Recognition of Caenorhabditis elegans EPAC-1 by a helical minibinder

A lone arginine, on a loop just beyond two helical leucines, distinguishes a largely acidic and hydrophobic site on Rap guanine nucleotide exchange factor 1 (epac-1) of Caenorhabditis elegans. Variants of a 118-residue minibinder were compared against this target, each made from the best design so far, the incumbent. All structures and binding effects were computed, not measured.

Target sequence: CGYSVMAGKAEKILEYVLETRIDALGDDISELDVFVEDFILTHDAFMPDNTVCNFLKSYYFRTPYRATRDSITDSCTEEVRCKRRVVQFVYVWCSLLRVNFFLNPVTNSFVEELFCHVIDDRKRLGGMEDILTRIGSIR

Starting binder: DPEERIKLWEEALRLDPEDPRALWRLANAYLAKGQHDRALDVLEKALSIDPDDPFVWWFMGYVYRRMGRLEKAAEHFERAVELAPDDELYLKFLARVYEELGRKEEAEKLYRRARELF

This is the structural model for those sequences.
Amino acid sequence: CGYSVMAGKAEKILEYVLETRIDALGDDISELDVFVEDFILTHDAFMPDNTVCNFLKSYYFRTPYRATRDSITDSCTEEVRCKRRVVQFVYVWCSLLRVNFFLNPVTNSFVEELFCHVIDDRKRLGGMEDILTRIGSIR
Amino acid sequence: DPEERIKLWEEALRLDPEDPRALWRLANAYLAKGQHDRALDVLEKALSIDPDDPFVWWFMGYVYRRMGRLEKAAEHFERAVELAPDDELYLKFLARVYEELGRKEEAEKLYRRARELF
Repeated sequence: CGYSVMAGKAEKILEYVLETRIDALGDDISELDVFVEDFILTHDAFMPDNTVCNFLKSYYFRTPYRATRDSITDSCTEEVRCKRRVVQFVYVWCSLLRVNFFLNPVTNSFVEELFCHVIDDRKRLGGMEDILTRIGSIR
Repeated sequence: DPEERIKLWEEALRLDPEDPRALWRLANAYLAKGQHDRALDVLEKALSIDPDDPFVWWFMGYVYRRMGRLEKAAEHFERAVELAPDDELYLKFLARVYEELGRKEEAEKLYRRARELF
């Protein structure tokens, strides 16, 4: 295959996917990334769907406190970025698997849960509108 | 563990030999082990059950691309696009493999079609 398994745990691989590969795609899935595609198509062998969803939920709720200088503004921006990464990953995930994503009760239930979290977070966080649009298009 | 997943989905197929989810999940497990020929065998069985399923054609194209068999990948992606001509993702997969084959003008046409579907 074209990728090598990273040393360490499956969670570090998914974290790398979110922070490097998903960020590089932005809003345009036309720039598909072979590493993200391989992870989505093969992860069940080393990181079951429920484990992936649990990690994504944990990542979604990260509130990085270590802002260097503009702590409140930087912290909110980083919080929203974590949420955007998760929703974008799920969008790519369902786009590749199509109906098979929604027929899986684990991933289908996770999308509904995630949608509710985005709705709630929009009440207190600016910059959530693109995220809400993206998760709504999955439903 | 890919071996554990293979055993799981092989058992599911003994109970329901035409379960399309078990077939593509088994193909996924073979892909994770790098056993591309076995993944293709399973996907060919899925295709014999539903030869007009663009997802299966796309997945076979993906496996061929991962093997470096770019012409075969293009052939299977072309069938997926034929079966689902307004599918943004299939257009982009075909365009990407055309680029890798050096067919830049054909790739650009497909990228433009995909952008117009947004």

Candidate 1. D87N neutralized a loop aspartate in the starting binder, which had no reliably modelled contacts. It yielded a binder predicted to grip the target less firmly. This complex was also uncertain, so no contact explained the decline, and the start remained the incumbent.

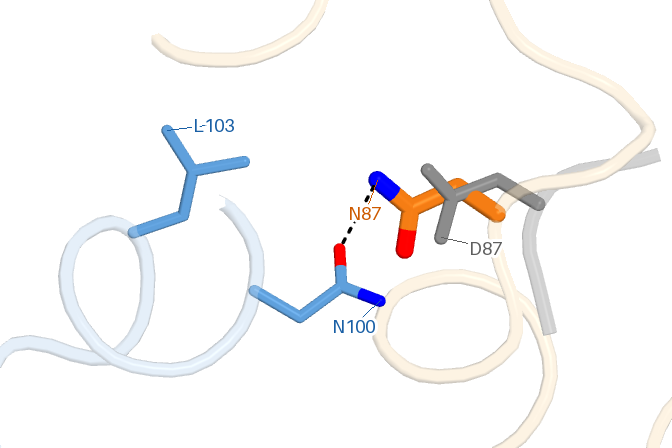
D87N near target N100 and L103, with the old binder overlaid on the new pose (old side chain gray, new orange, target residues blue). These views use one predicted model apiece and draw its polar contacts as dashes; the text follows the consensus of the predictions, so the two can differ.

Candidate 2. F55Y added a hydroxyl to a helix 4 ring whose partners were undefined. The substitution gave a greatly improved predicted affinity and was carried forward. Y55 hydrogen-bonded to the backbone of target L96 and lay against L97 and R98. The hydroxyl probably fixed the ring at this helix end, helping the binder settle into one orientation.

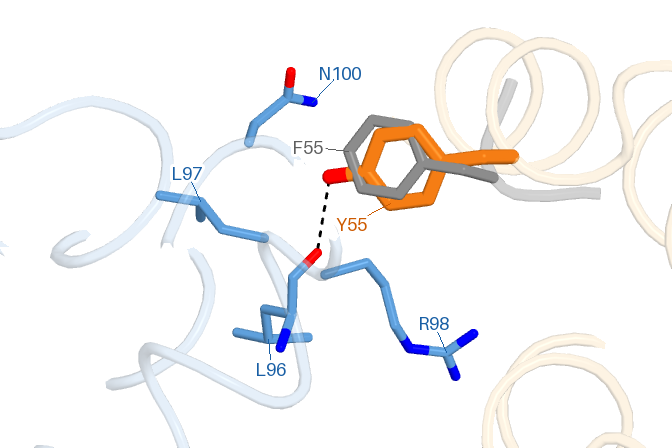
F55Y beside target L96, L97, R98 and N100.

Candidate 3. Y62L replaced a helix 4 tyrosine that hydrogen-bonded to target D38 and contacted L41. With it introduced, predicted affinity held about steady, and the incumbent stayed. Leucine still met target L41, while binder R25 gained contact with target N104, and Y55 a bond to the target's L97 backbone. The D38 bond seemed either dispensable or compensated.

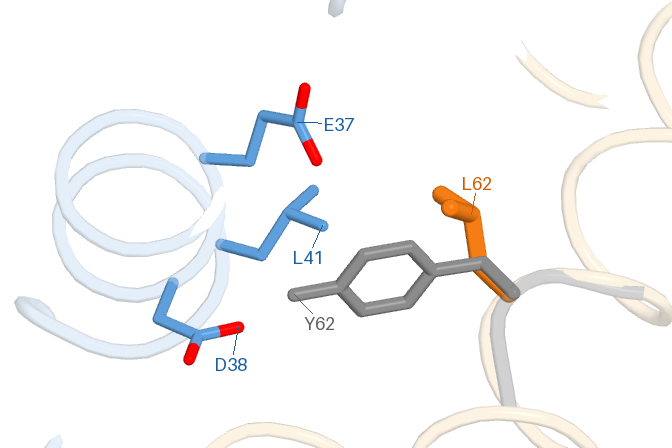
Y62L with target E37, D38 and L41.

Candidate 4. A32R/Y55F enlarged a helix 2 alanine resting against target T42 and A45, and removed the hydroxyl directed at target L96. Once the binder was so modified, its computed affinity fell sharply, and the pair was rejected. No dependable binding mode remained. Reversing candidate 2 could account for this, leaving the arginine's effect unknown.

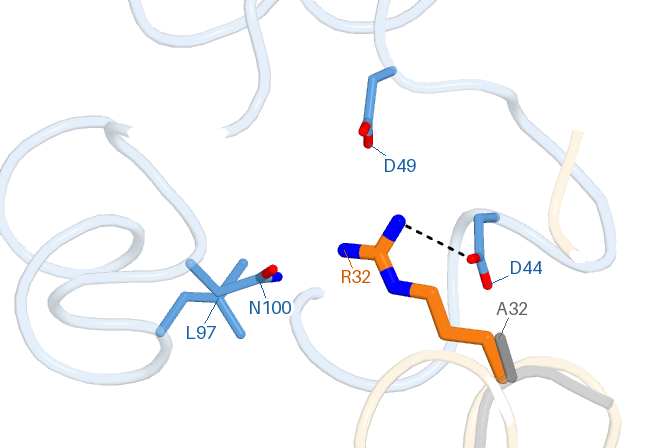
A32R near target D44, D49, L97 and N100, with the old binder overlaid on the new pose.

Candidate 5. Y55I/L89E replaced the tyrosine beside target L96, L97 and R98, and a helix 6 leucine touching L96 and R98. Together these severely impaired predicted binding and were discarded. The binder could no longer be placed with confidence. Both substitutions plausibly disturbed the same patch, one removing a hydrogen-bonding ring and the other putting charge beside a target leucine.

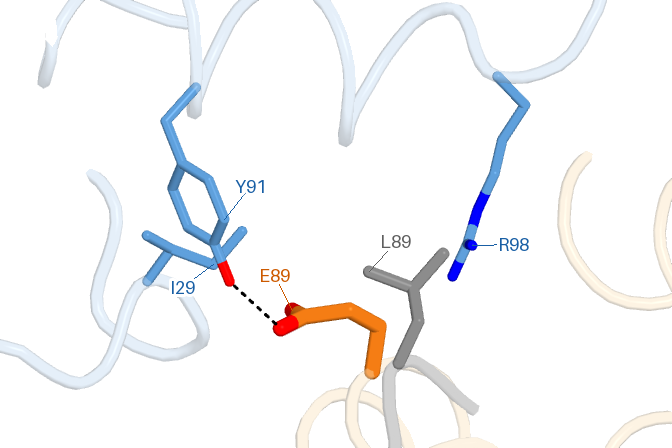
L89E near target I29, Y91 and R98, with the old binder overlaid on the new pose.

Candidate 6. A32G/F118K removed the methyl group against target T42 and A45 and replaced the terminal phenylalanine, which had no consistent partner. The resulting binder was predicted to grip more firmly and became the incumbent. G32 only grazed those residues, and K118 made no lasting contact. Extra room at helix 2 or added positive charge near an acidic target may have helped, but neither effect was isolated.

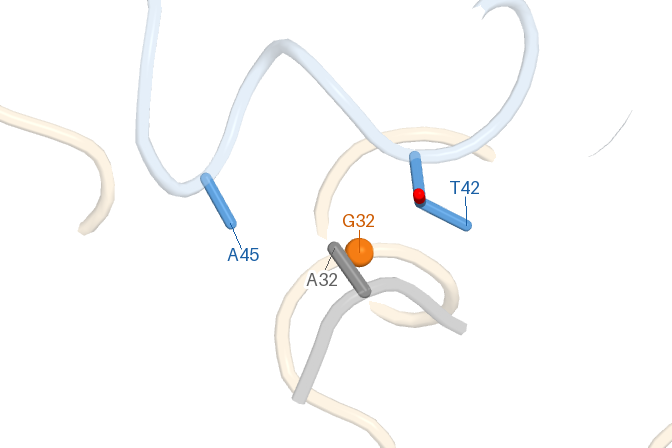
A32G opposite target T42 and A45.

Candidate 7. N28K/G32L changed two helix 2 residues, an asparagine bonded to the backbone of target L41 and the glycine skimming T42 and A45. Predicted affinity was badly compromised, and neither was kept. K28 contacted target L41 and paired with D44, while the new leucine met T42 and F46. The binder shifted, its P2 moving from target A45 to M6 and F46, and its R5 from D44 to the A45 backbone. Bulk at position 32 may have displaced it.

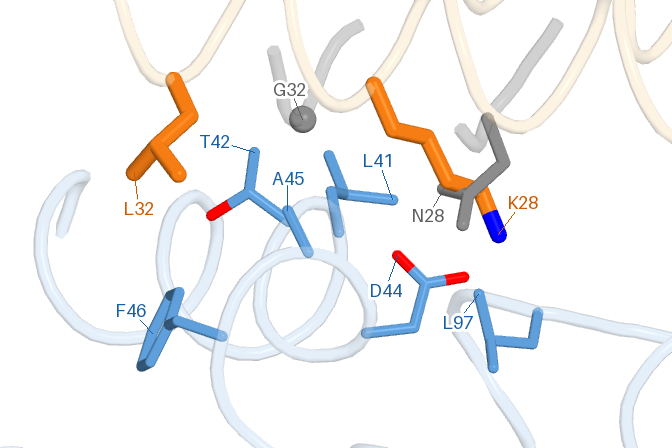
N28K/G32L among target L41, T42, D44, A45, F46 and L97.

Candidate 8. R21I/N28K replaced a helix 2 arginine that brushed target N100, L103, N104 and P105, along with the asparagine bonded to L41. With both introduced, modelled affinity was little changed, and the incumbent stood. I21 contacted target L103, and K28 engaged the I40 backbone, L41 and D44. Binder R5 lost its D44 salt bridge, and binder K92 its hold on target S30 and L32. Tolerance of lysine here pointed to G32L as the likelier liability in candidate 7.

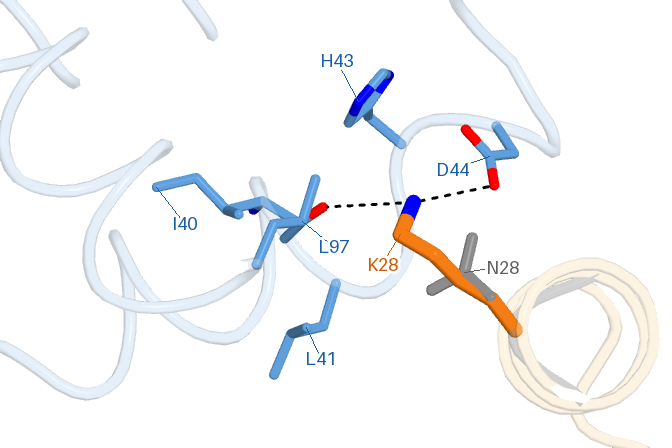
N28K with target I40, L41, H43, D44 and L97.

Candidate 9. Y55L alone exchanged the tyrosine that bonded to the target's L96 backbone and covered L96, L97 and R98. Through this modification, predicted affinity fell steeply, so tyrosine was retained. L55 reached only R98, and binder R5 and N28 lost their bonds to the target backbone, although helix 4 gained contacts elsewhere. Hydrophobicity evidently could not replace a hydroxyl-bearing ring.

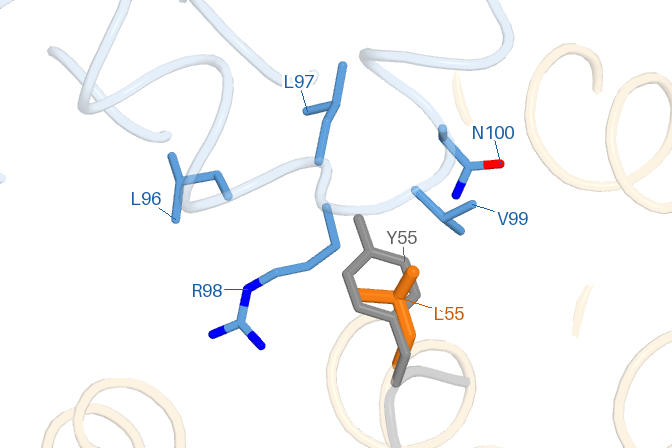
Y55L alongside target L96 through N100.

Candidate 10. D87S/K118F removed a loop aspartate salt-bridged to target R98 and a terminal lysine without a regular partner. Introduced into the binder, the pair greatly impaired computed binding and was dropped. No well-defined complex emerged. Loss of the R98 charge pairing was a plausible cause, consistent with D87N, although K118F may have contributed.

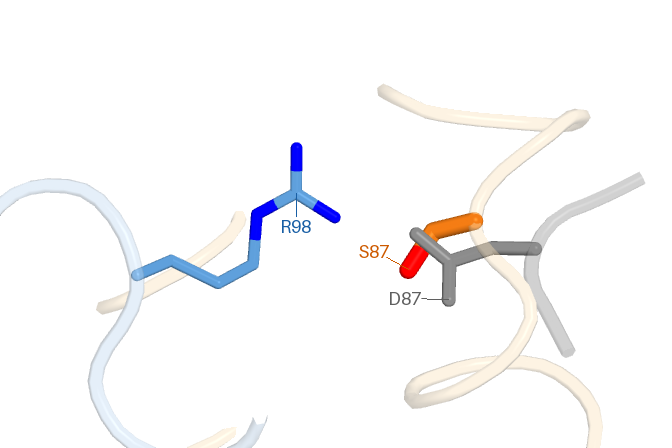
D87S beside target R98.

Candidate 11. R21Y/N28R replaced the arginine lightly touching target N100 and L103 through P105, and the asparagine bonded to L41. This yielded a binder expected to grip more firmly, and both were carried forward. Y21 lay against target N100, L103 and N104, while R28 hydrogen-bonded to H43 and the I40 and L41 backbones. A broad ring and a branched hydrogen-bond donor probably suited these surfaces, though their shares were not separable.

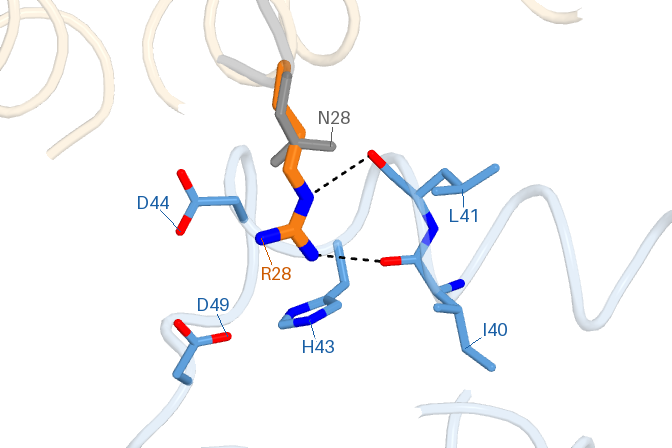
N28R among target I40, L41, H43, D44 and D49.

Candidate 12. R5N/L31T shortened a helix 1 arginine, which held target D44 by a salt bridge and backbone bond, and a helix 2 leucine against T42. Predicted affinity was roughly conserved, leaving the incumbent in place. N5 still hydrogen-bonded to D44, while T31 scarcely reached T42. New contacts between the binder's amino terminus and target Y3 may have offset packing lost at target L96 and D38.

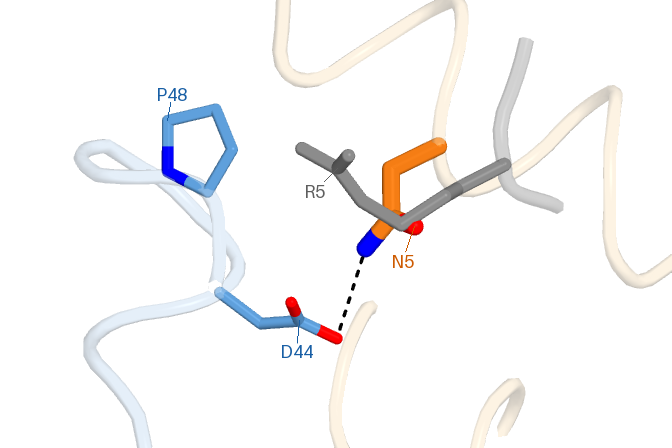
R5N near target D44 and P48.

Candidate 13. R5W put a bulky ring in place of the arginine paired with target D44. With it introduced, computed affinity held essentially steady, and it was not adopted. W5 made only glancing contact with D44, suggesting that this salt bridge contributed little.

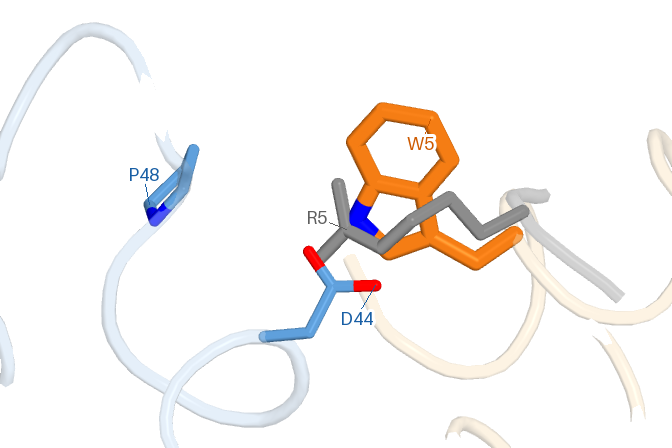
R5W near target D44 and P48.

Candidate 14. Y62S/K118Y replaced the tyrosine on target D38 and L41, and the terminal lysine, which by now paired with target D28 and hydrogen-bonded to S30. So modified, the binder kept about the same predicted affinity, and the incumbent remained. S62 hardly met L41, and Y118 had no stable partner. Binder L31 and F59 gained contact with target L41, perhaps compensating for the missing ring.

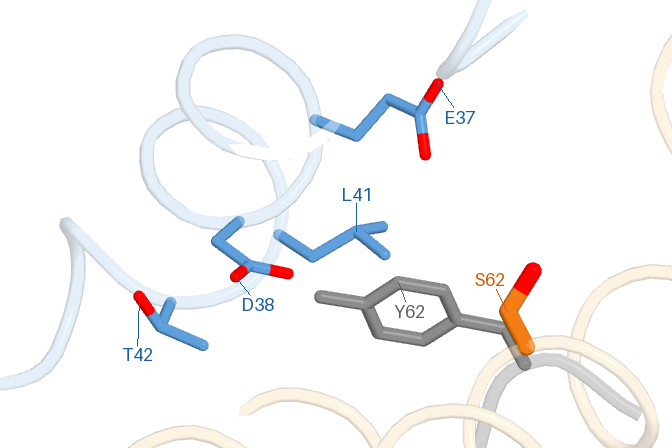
Y62S with target E37, D38, L41 and T42.

Candidate 11 ranked best overall. It differed from the start by R21Y/N28R/A32G/F55Y/F118K and had far better predicted binding, with a confidently modelled interface.

Final binder: DPEERIKLWEEALRLDPEDPYALWRLARAYLGKGQHDRALDVLEKALSIDPDDPYVWWFMGYVYRRMGRLEKAAEHFERAVELAPDDELYLKFLARVYEELGRKEEAEKLYRRARELK

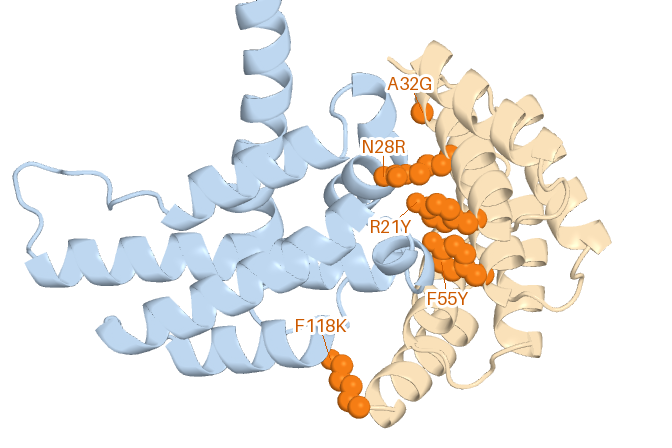
The final complex, with the target pale blue, the binder pale orange and side chains differing from the start as orange spheres.

The predictions favored, above all, tyrosine at binder position 55, bonded to the target's L96 backbone and resting on L96 through R98. Every candidate that replaced it fared far worse. Nearby they favored an acidic residue at 87 for target R98 and, less certainly, leucine at 89. On helix 2 they preferred tyrosine at 21 together with arginine at 28, and a very small residue at 32. Binder W24, W58 and F93 covered target leucines, and binder R25, R66 and R96 met target carboxylates, though none was varied. Positions 5 and 62 were tolerant, as was 31 in a paired substitution, while the value of lysine at 118 stayed unresolved. The changes to avoid, on these predictions, were losing the hydroxyl-bearing ring at 55, neutralizing 87 and, probably, crowding 32.